The target is a DUF2147 domain-containing protein from Variovorax. The site occupied by the 63-residue minibinder spans several of its strands and the neighbouring loops. Every structure and every effect on binding described here is computed by a predictive model rather than measured.

Target sequence: MRRRLLLLAPALGLAAGAALAQPACPANGRELPAGALYGNWEARIEGVPGIARVRLARHPDYEGVRGTLTRESGVKPPTVAQLAGDIDDEGLLSLDESMDGRAISGNWLGELQPGSCGREFRGTWRNASDDSTHPFVLNKTGSWQ

Starting binder sequence: REFEEDSDYRVPKGYRSPITIGKRIAVIWRGRLTRAKVEDIDDDYLYLRIGNRYLRVSKDNIR

Structure prediction before any mutation:
Amino acid sequence: MRRRLLLLAPALGLAAGAALAQPACPANGRELPAGALYGNWEARIEGVPGIARVRLARHPDYEGVRGTLTRESGVKPPTVAQLAGDIDDEGLLSLDESMDGRAISGNWLGELQPGSCGREFRGTWRNASDDSTHPFVLNKTGSWQ
Amino acid sequence: REFEEDSDYRVPKGYRSPITIGKRIAVIWRGRLTRAKVEDIDDDYLYLRIGNRYLRVSKDNIR
Repeated sequence: MRRRLLLLAPALGLAAGAALAQPACPANGRELPAGALYGNWEARIEGVPGIARVRLARHPDYEGVRGTLTRESGVKPPTVAQLAGDIDDEGLLSLDESMDGRAISGNWLGELQPGSCGREFRGTWRNASDDSTHPFVLNKTGSWQ
Repeated sequence: REFEEDSDYRVPKGYRSPITIGKRIAVIWRGRLTRAKVEDIDDDYLYLRIGNRYLRVSKDNIR
């Protein structure tokens, strides 16, 4: 009779851990919850030297994200720009970029990569100064801040 | 009218997206980059909402 009571307690404790074995990966940006964008990312832009560091968080004014873009060339002081954006109706990540808080310095439009589980976007960065476009890859880093 | 004109709100230079009722557009307020929902458009103005604020921006000031 004592063995029946012991079997009930261990089984309940172990079942909760198995629920975390396979989180669903979104197939596209339409399936991505807004909170999945929060955290630290690294961007590499074709034709632009250095690594861009992106930090995204909840936007205080609307359902979207705000953040910072830090560019380090290694030769000049780092630059910091503001970011604001969201996932659009087509499921694309859309970010506005402003270096001076007065004008748009760039725009990011990226597609969530299938199989990345919300951790990789690829698309185009527009340089607002000359309207040139450059491919980018944006990868979520392993640490959250 | 519920819509205010605040000189510190502006649609920033270099913004490219089409301005369409029901969509969000880039707005800068006191140096903060944000987005506002376009509530209405007439011949002279955009009527924008950010959170609980209702703003009116002259089309002559769009860059």

On the target, the strands of the site include Gln82 to Ile87, Ser94, Asp96 and Arg126, and the loops supply His59, Asp61, Tyr62 and Gly101 to Ile104. Each mutant carries one swap in the binder and is compared with the parent, the best design up to that point, which is initially the starting binder.

## Alanine 26 to asparagine

Binder Ala26, in the first strand, only grazes target Asp96 and Ile104. The predicted consequence of swapping it for asparagine is weakened binding. Asn26 rests against both residues and hydrogen-bonds to Asp96, while binder Leu33 loses its packing against target Gln82. The new bond may not repay the cost of taking a polar amide out of water.

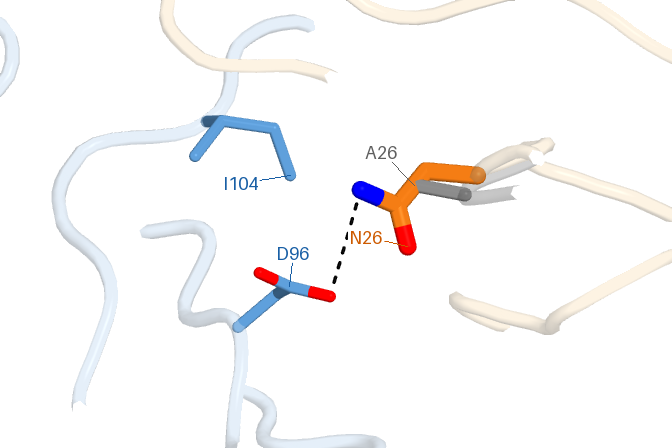
Alanine 26 to asparagine, with the old side chain in gray, the new one in orange, and target Asp96 and Ile104 in blue. Only one of the repeated predictions is pictured each time, with dashes for its possible hydrogen bonds; the text counts only contacts that most of the models share.

## Arginine 35 to histidine

Binder Arg35, in the second strand, forms salt bridges with target Asp86 and Asp96, hydrogen-bonds to Ser94, and lies against Tyr62, Gly85 and Ser94. With histidine here, computed binding decreases. His35 keeps the packing, but makes only hydrogen bonds to the aspartates and none to Ser94. A shorter, mostly neutral ring probably complements this acidic patch less well.

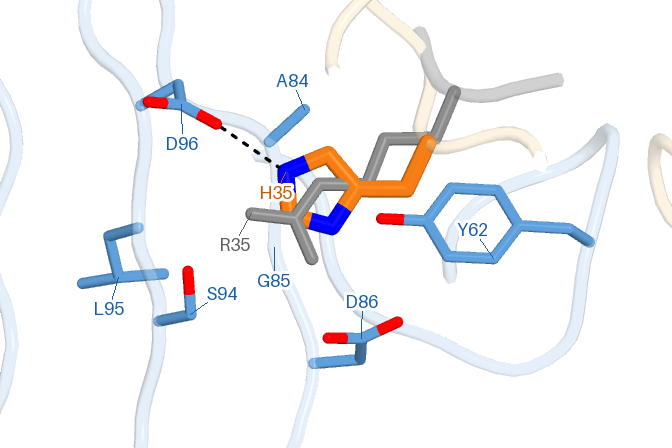
Arginine 35 to histidine, shown with target Tyr62, Asp86, Ser94 and Asp96.

## Arginine 35 to asparagine

This swap puts a small amide in place of the binder arginine that pairs with target Asp86 and Asp96. Against the parent, the mutant is predicted to bind worse. Asn35 retains only the contact with target Tyr62, apparently lacking both the reach and the charge to engage the aspartates.

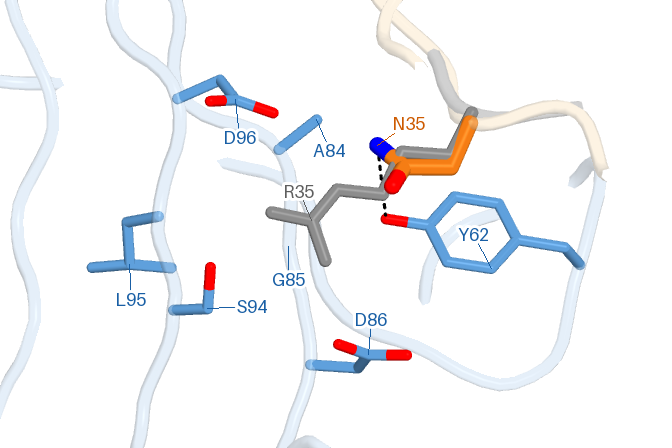
Arginine 35 to asparagine, shown with target Tyr62, Asp86, Ser94 and Asp96.

## Leucine 33 to lysine

Binder Leu33, in the second strand, nestles among target Gln82, Leu83, Ala84, Asp96 and Glu97, and its backbone hydrogen-bonds to His59 and Gln82. Predicted binding by the lysine mutant trails far behind that of the parent. The mutant cannot be placed reliably on the target, so its contacts are unknown. A plausible cause is the cost of burying a charge where a branched hydrocarbon fits.

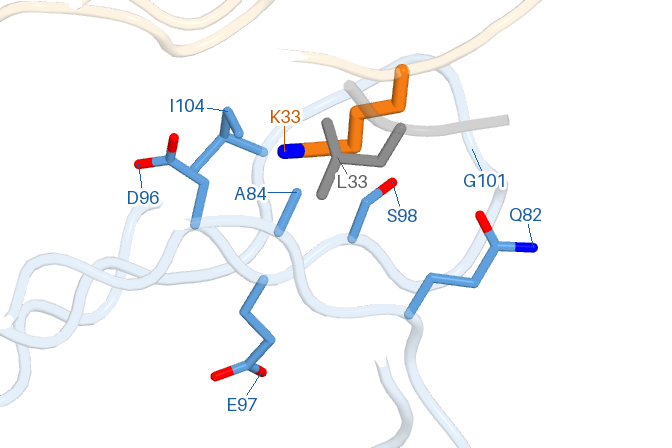
Leucine 33 to lysine, shown with target Gln82, Ala84, Asp96 and Glu97.

## Arginine 35 to alanine

Alanine cuts binder Arg35 back to a methyl group, removing the part that reaches target Asp86, Ser94 and Asp96. Applied to the parent, the swap is predicted to disfavor binding. Ala35 touches only target Tyr62, and the binder shifts its position. Binder Arg24 picks up a salt bridge to target Asp86, but this seems not to replace the lost network.

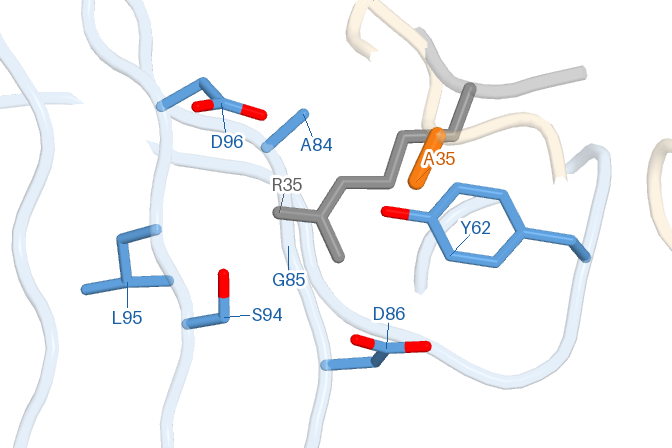
Arginine 35 to alanine, shown with target Tyr62, Asp86, Ser94 and Asp96.

## Lysine 13 to tyrosine

Binder Lys13 sits in a loop and has no lasting contact with the target. The expected result of a tyrosine here is preserved binding, and the parent is kept. Tyr13 finds no stable partner either, which probably explains why exchanging a charge for a ring matters so little.

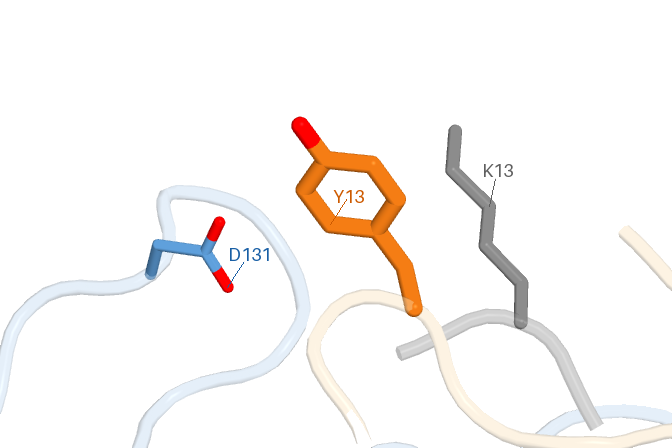
Lysine 13 to tyrosine, with the old binder laid onto the new pose and target Asp131 drawn.

## Alanine 26 to isoleucine

Isoleucine adds nonpolar bulk at binder Ala26, which lightly brushes target Asp96 and Ile104. Computed binding shows essentially no change, so the swap is not carried forward. Ile26 packs against both residues, but binder Ile28 loses target Gly101 and binder Gly31 loses its bond to target Gln82. Gains and losses may cancel. Set beside the asparagine mutant, this suggests that the position accepts bulk more readily than polarity.

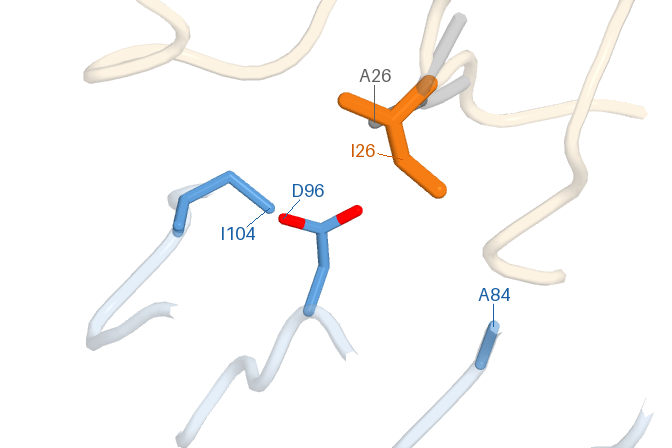
Alanine 26 to isoleucine, shown with target Ala84, Asp96 and Ile104.

## Glycine 31 to asparagine

Binder Gly31, in the loop between the first two strands, hydrogen-bonds through its backbone to target Gln82. The asparagine mutant is equivalent to the parent in predicted binding and is set aside. Asn31 loses the bond and only skims Gln82, so that bond appears dispensable.

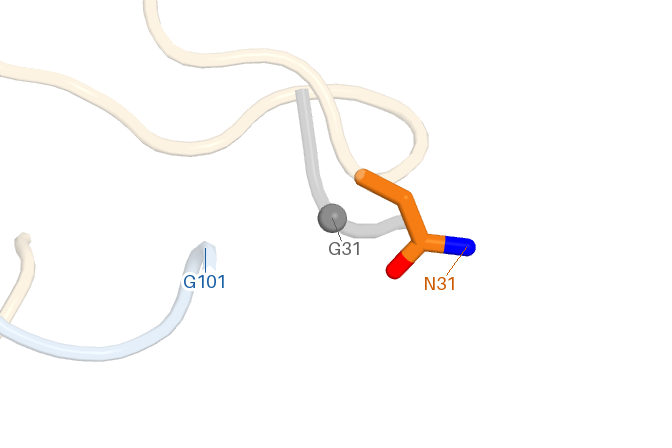
Glycine 31 to asparagine, shown with target Gly101.

## Arginine 24 to glycine

Binder Arg24, in the first strand, leans on target Tyr62. Modelled binding by the glycine mutant resembles that of the parent, which stays unchanged. Gly24 makes no persistent contact, and binder Ile28 loses target Gly101 and Arg102, while binder Arg10 engages Arg102 instead. The Arg24 side chain may contribute little, or the rearrangement may make up for it.

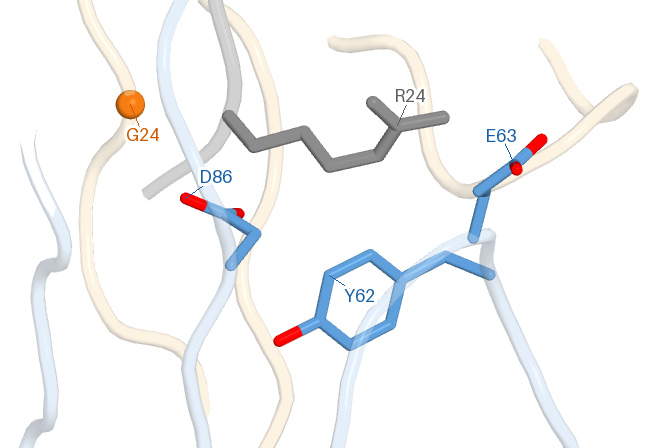
Arginine 24 to glycine, shown with target Tyr62, Glu63 and Asp86.

## Glycine 14 to asparagine

Binder Gly14 is a loop residue whose backbone hydrogen-bonds to target Arg126. Introduced into the parent, asparagine is predicted to favor binding, and this mutant becomes the new parent. Asn14 keeps the same bond, and the gains fall to its neighbours. Binder Lys13 forms a backbone-to-backbone hydrogen bond with target Arg102 and touches Ala103, while binder Tyr15 meets target Ile104. Replacing a flexible glycine may settle the loop in a shape that fits the target.

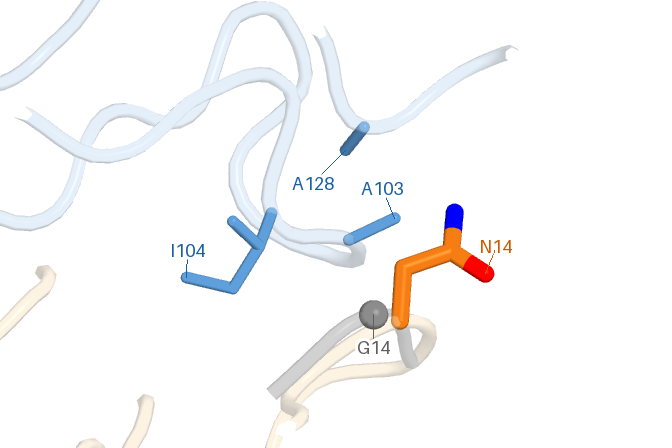
Glycine 14 to asparagine, shown with target Ala103, Ile104 and Ala128.

## Threonine 34 to alanine

In the Asn14 parent, binder Thr34 lies in the second strand against target Asp61. Swapping it for alanine strengthens predicted binding, and the swap is carried forward. Ala34 contacts target Tyr62 instead, and binder Arg24 trades its contact with that tyrosine for a salt bridge to target Asp86. A smaller side chain may let the strand sit more comfortably against the target loop.

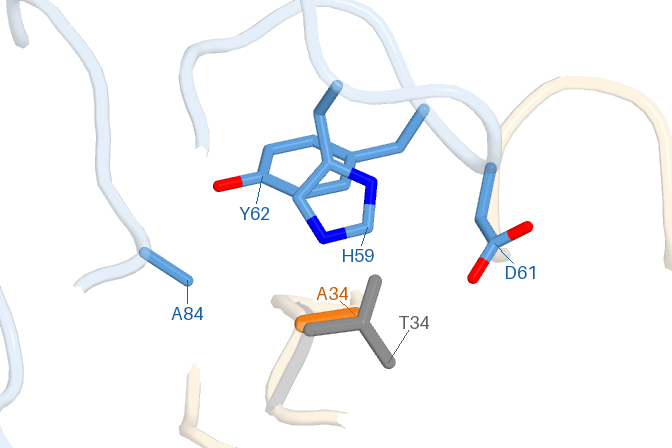
Threonine 34 to alanine, shown with target His59, Asp61, Tyr62 and Ala84.

## Arginine 16 to serine

In the parent, now carrying Asn14 and Ala34, binder loop residue Arg16 forms a salt bridge with target Asp131. Serine brings no appreciable change in computed binding and is not retained. Ser16 loses the bridge and makes only glancing contact with target Arg126. The bridge may be worth little because it also brings a positive charge near that target arginine.

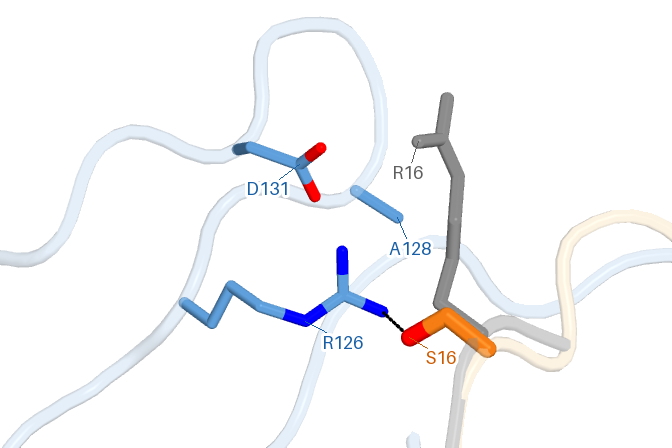
Arginine 16 to serine, shown with target Arg126, Ala128 and Asp131.

## Arginine 10 to tyrosine

Binder Arg10, in a loop, has no consistent partner on the target. Compared with the parent, the tyrosine mutant is predicted to bind better, so Tyr10 joins Asn14 and Ala34 in the new parent. Tyr10 lies against target Arg102 and hydrogen-bonds to its backbone. Binder Lys13 releases target Arg102 and Ala103, while binder Asn14 gains bonds to target Arg126 and the Ile104 backbone. A neutral aromatic ring probably suits the target's Arg102 better than another positive side chain does.

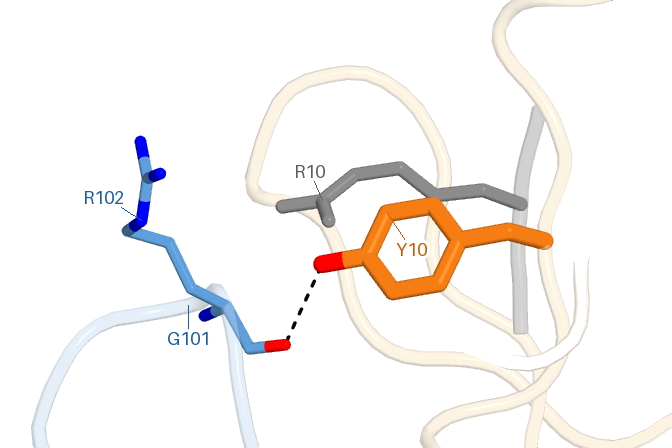
Arginine 10 to tyrosine, shown with target Gly101 and Arg102.

## Alanine 34 to proline

Binder Ala34 touches target Tyr62 from its place between binder Leu33 and Arg35. Predicted binding by the proline mutant falls far short of the parent's. Pro34 still touches Tyr62, although binder Tyr15 loses target Asp96 and Ile104. Other contacts are gained, so contacts alone do not explain so large a drop. Proline lacks an amide hydrogen and restricts the backbone, which may strain the strand.

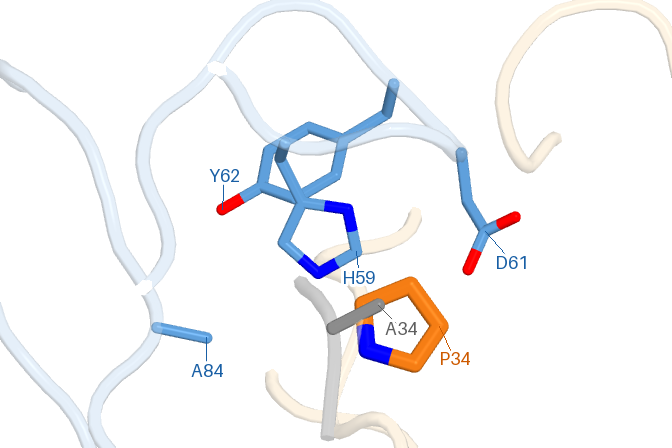
Alanine 34 to proline, shown with target His59, Asp61, Tyr62 and Ala84.

## Leucine 33 to glutamine

In this parent, binder Leu33 touches target Ile104 as well as Gln82 to Ala84, Asp96 and Glu97. Placed here, glutamine is expected to disfavor binding. Gln33 hydrogen-bonds to the backbone of target Asp96, but packs against only Gln82 and Gly101, and its own backbone bond to Gln82 is gone. Together with the lysine mutant, this points to a need for nonpolar packing that even an uncharged polar group does not meet.

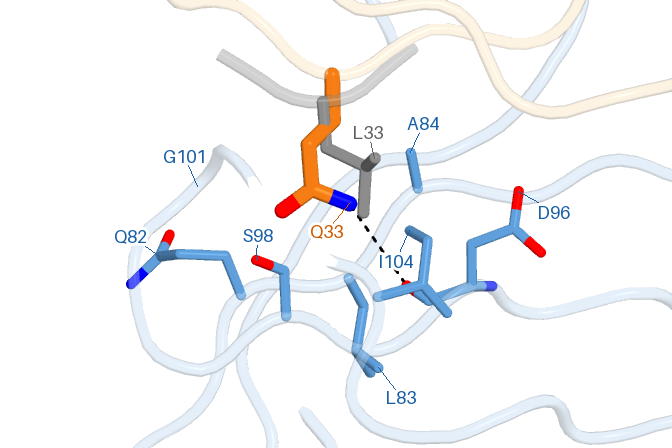
Leucine 33 to glutamine, shown with target Gln82, Leu83, Ala84, Asp96, Gly101 and Ile104.

## Isoleucine 28 to tryptophan

Binder Ile28, in the first strand, rests on target Gly101 and Arg102. The modelled consequence of a swap to tryptophan is weaker binding. Trp28 keeps those contacts, adds target Gln82 and Ser98, and hydrogen-bonds to the Arg102 backbone. Binder Asn14, however, loses its bonds to target Ile104 and Arg126. The large ring seems to gain its contacts at the expense of the binder loop.

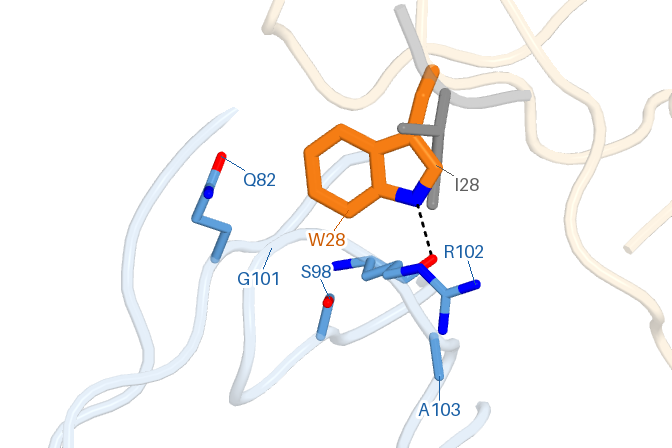
Isoleucine 28 to tryptophan, shown with target Gln82, Ser98, Gly101 and Arg102.

## Arginine 35 to glycine

Binder Arg35 still bridges target Asp86 and Asp96 and lies along Tyr62 and Gly85. With glycine in its place, computed binding decreases sharply. Gly35 offers only a backbone hydrogen bond to target Tyr62, and binder Tyr15 comes away from target Asp96 and Ile104. The salt bridges are lost, as in the earlier swaps here, and glycine's flexibility may also loosen the strand.

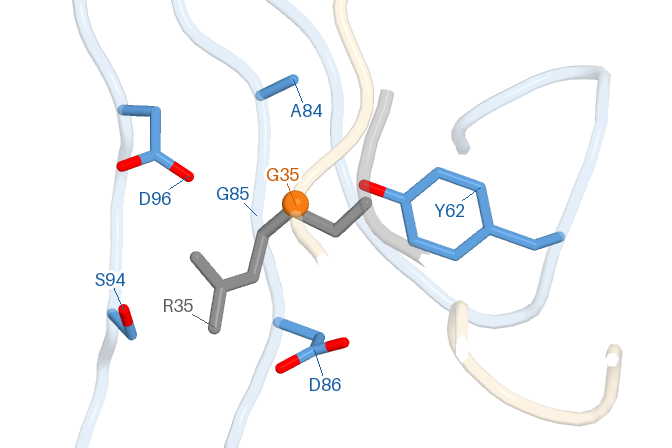
Arginine 35 to glycine, shown with target Tyr62, Gly85, Asp86 and Asp96.

## Tyrosine 10 to glutamate

Binder Tyr10 packs against target Arg102 and bonds to its backbone. Relative to the parent, the glutamate mutant is worse in predicted binding. Although opposite in charge to Arg102, Glu10 forms no durable contact with the target. Neither arginine nor glutamate matches tyrosine here, suggesting that ring packing and the hydrogen bond matter more than charge.

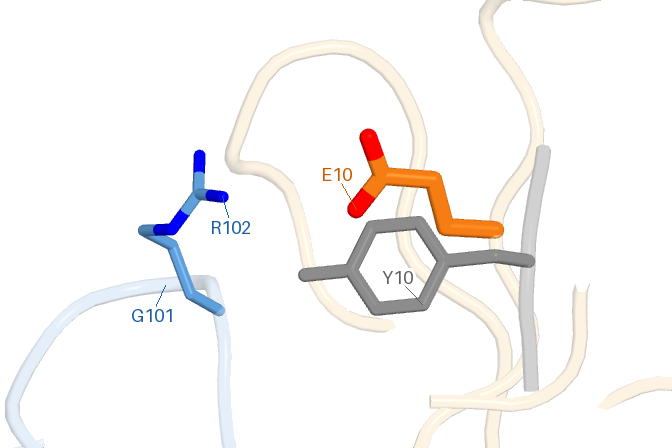
Tyrosine 10 to glutamate, shown with target Gly101 and Arg102.

## Arginine 32 to lysine

Binder Arg32, in the second strand, forms a salt bridge with target Asp61 but also lies near the positively charged target Arg66. Predicted binding by the lysine mutant is much like that of the parent, which is retained. Lys32 makes only faint contact with target Gln82. Losing an attraction and a repulsion together may leave the balance unchanged.

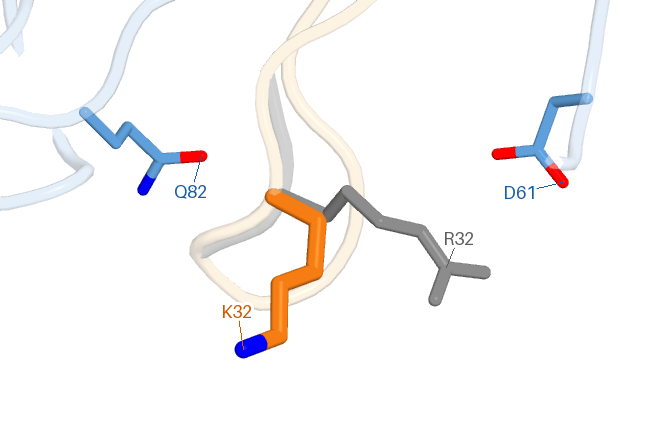
Arginine 32 to lysine, shown with target Asp61 and Gln82.

## The best design

The best design overall combines glycine 14 to asparagine, threonine 34 to alanine and arginine 10 to tyrosine. It is predicted to bind far better than the starting binder, and its interface is modelled with confidence.

Final binder sequence: REFEEDSDYYVPKNYRSPITIGKRIAVIWRGRLARAKVEDIDDDYLYLRIGNRYLRVSKDNIR

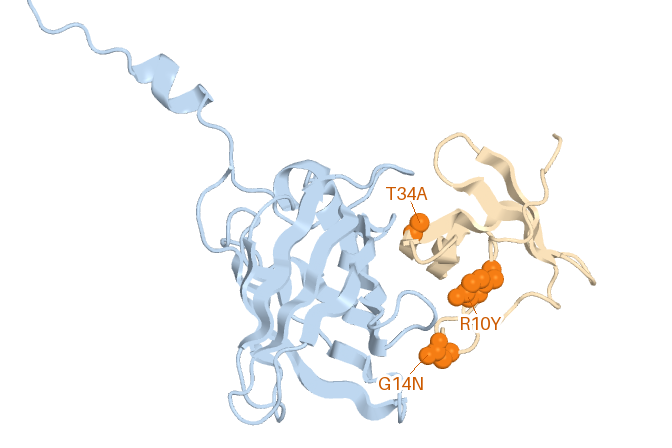
The whole final complex, with the target in pale blue, the binder in pale orange, and the side chains that differ from the start as orange spheres.

## What the target wants from a binder

The predictions favor an interface anchored by binder positions 33 to 35. Leucine at 33 provides nonpolar packing against target Gln82 to Ala84 and Ile104. Alanine at 34 provides a small side chain beside target Tyr62. Arginine at 35 has the length and positive charge to pair with both target Asp86 and Asp96, and no replacement tried equals it.

They also favor a binder loop fitted against target Arg102 to Ile104 and Arg126, with a hydrogen-bonding aromatic residue, tyrosine, at 10 and asparagine rather than glycine at 14. In the binder's first strand, nonpolar residues of modest size suit the site: alanine or isoleucine at 26 and isoleucine at 28. Binder positions 13, 16, 24, 31 and 32 each tolerate the one swap tried, even where it removes a salt bridge.

The predictions argue against a polar or charged residue at binder position 33, proline at 34, and shorter, neutral residues at 35, especially glycine. They also disfavor glutamate at 10, asparagine at 26 and tryptophan at 28. The last two show that a side chain can gain contacts while predicted binding falls, so each swap is best judged across the whole interface.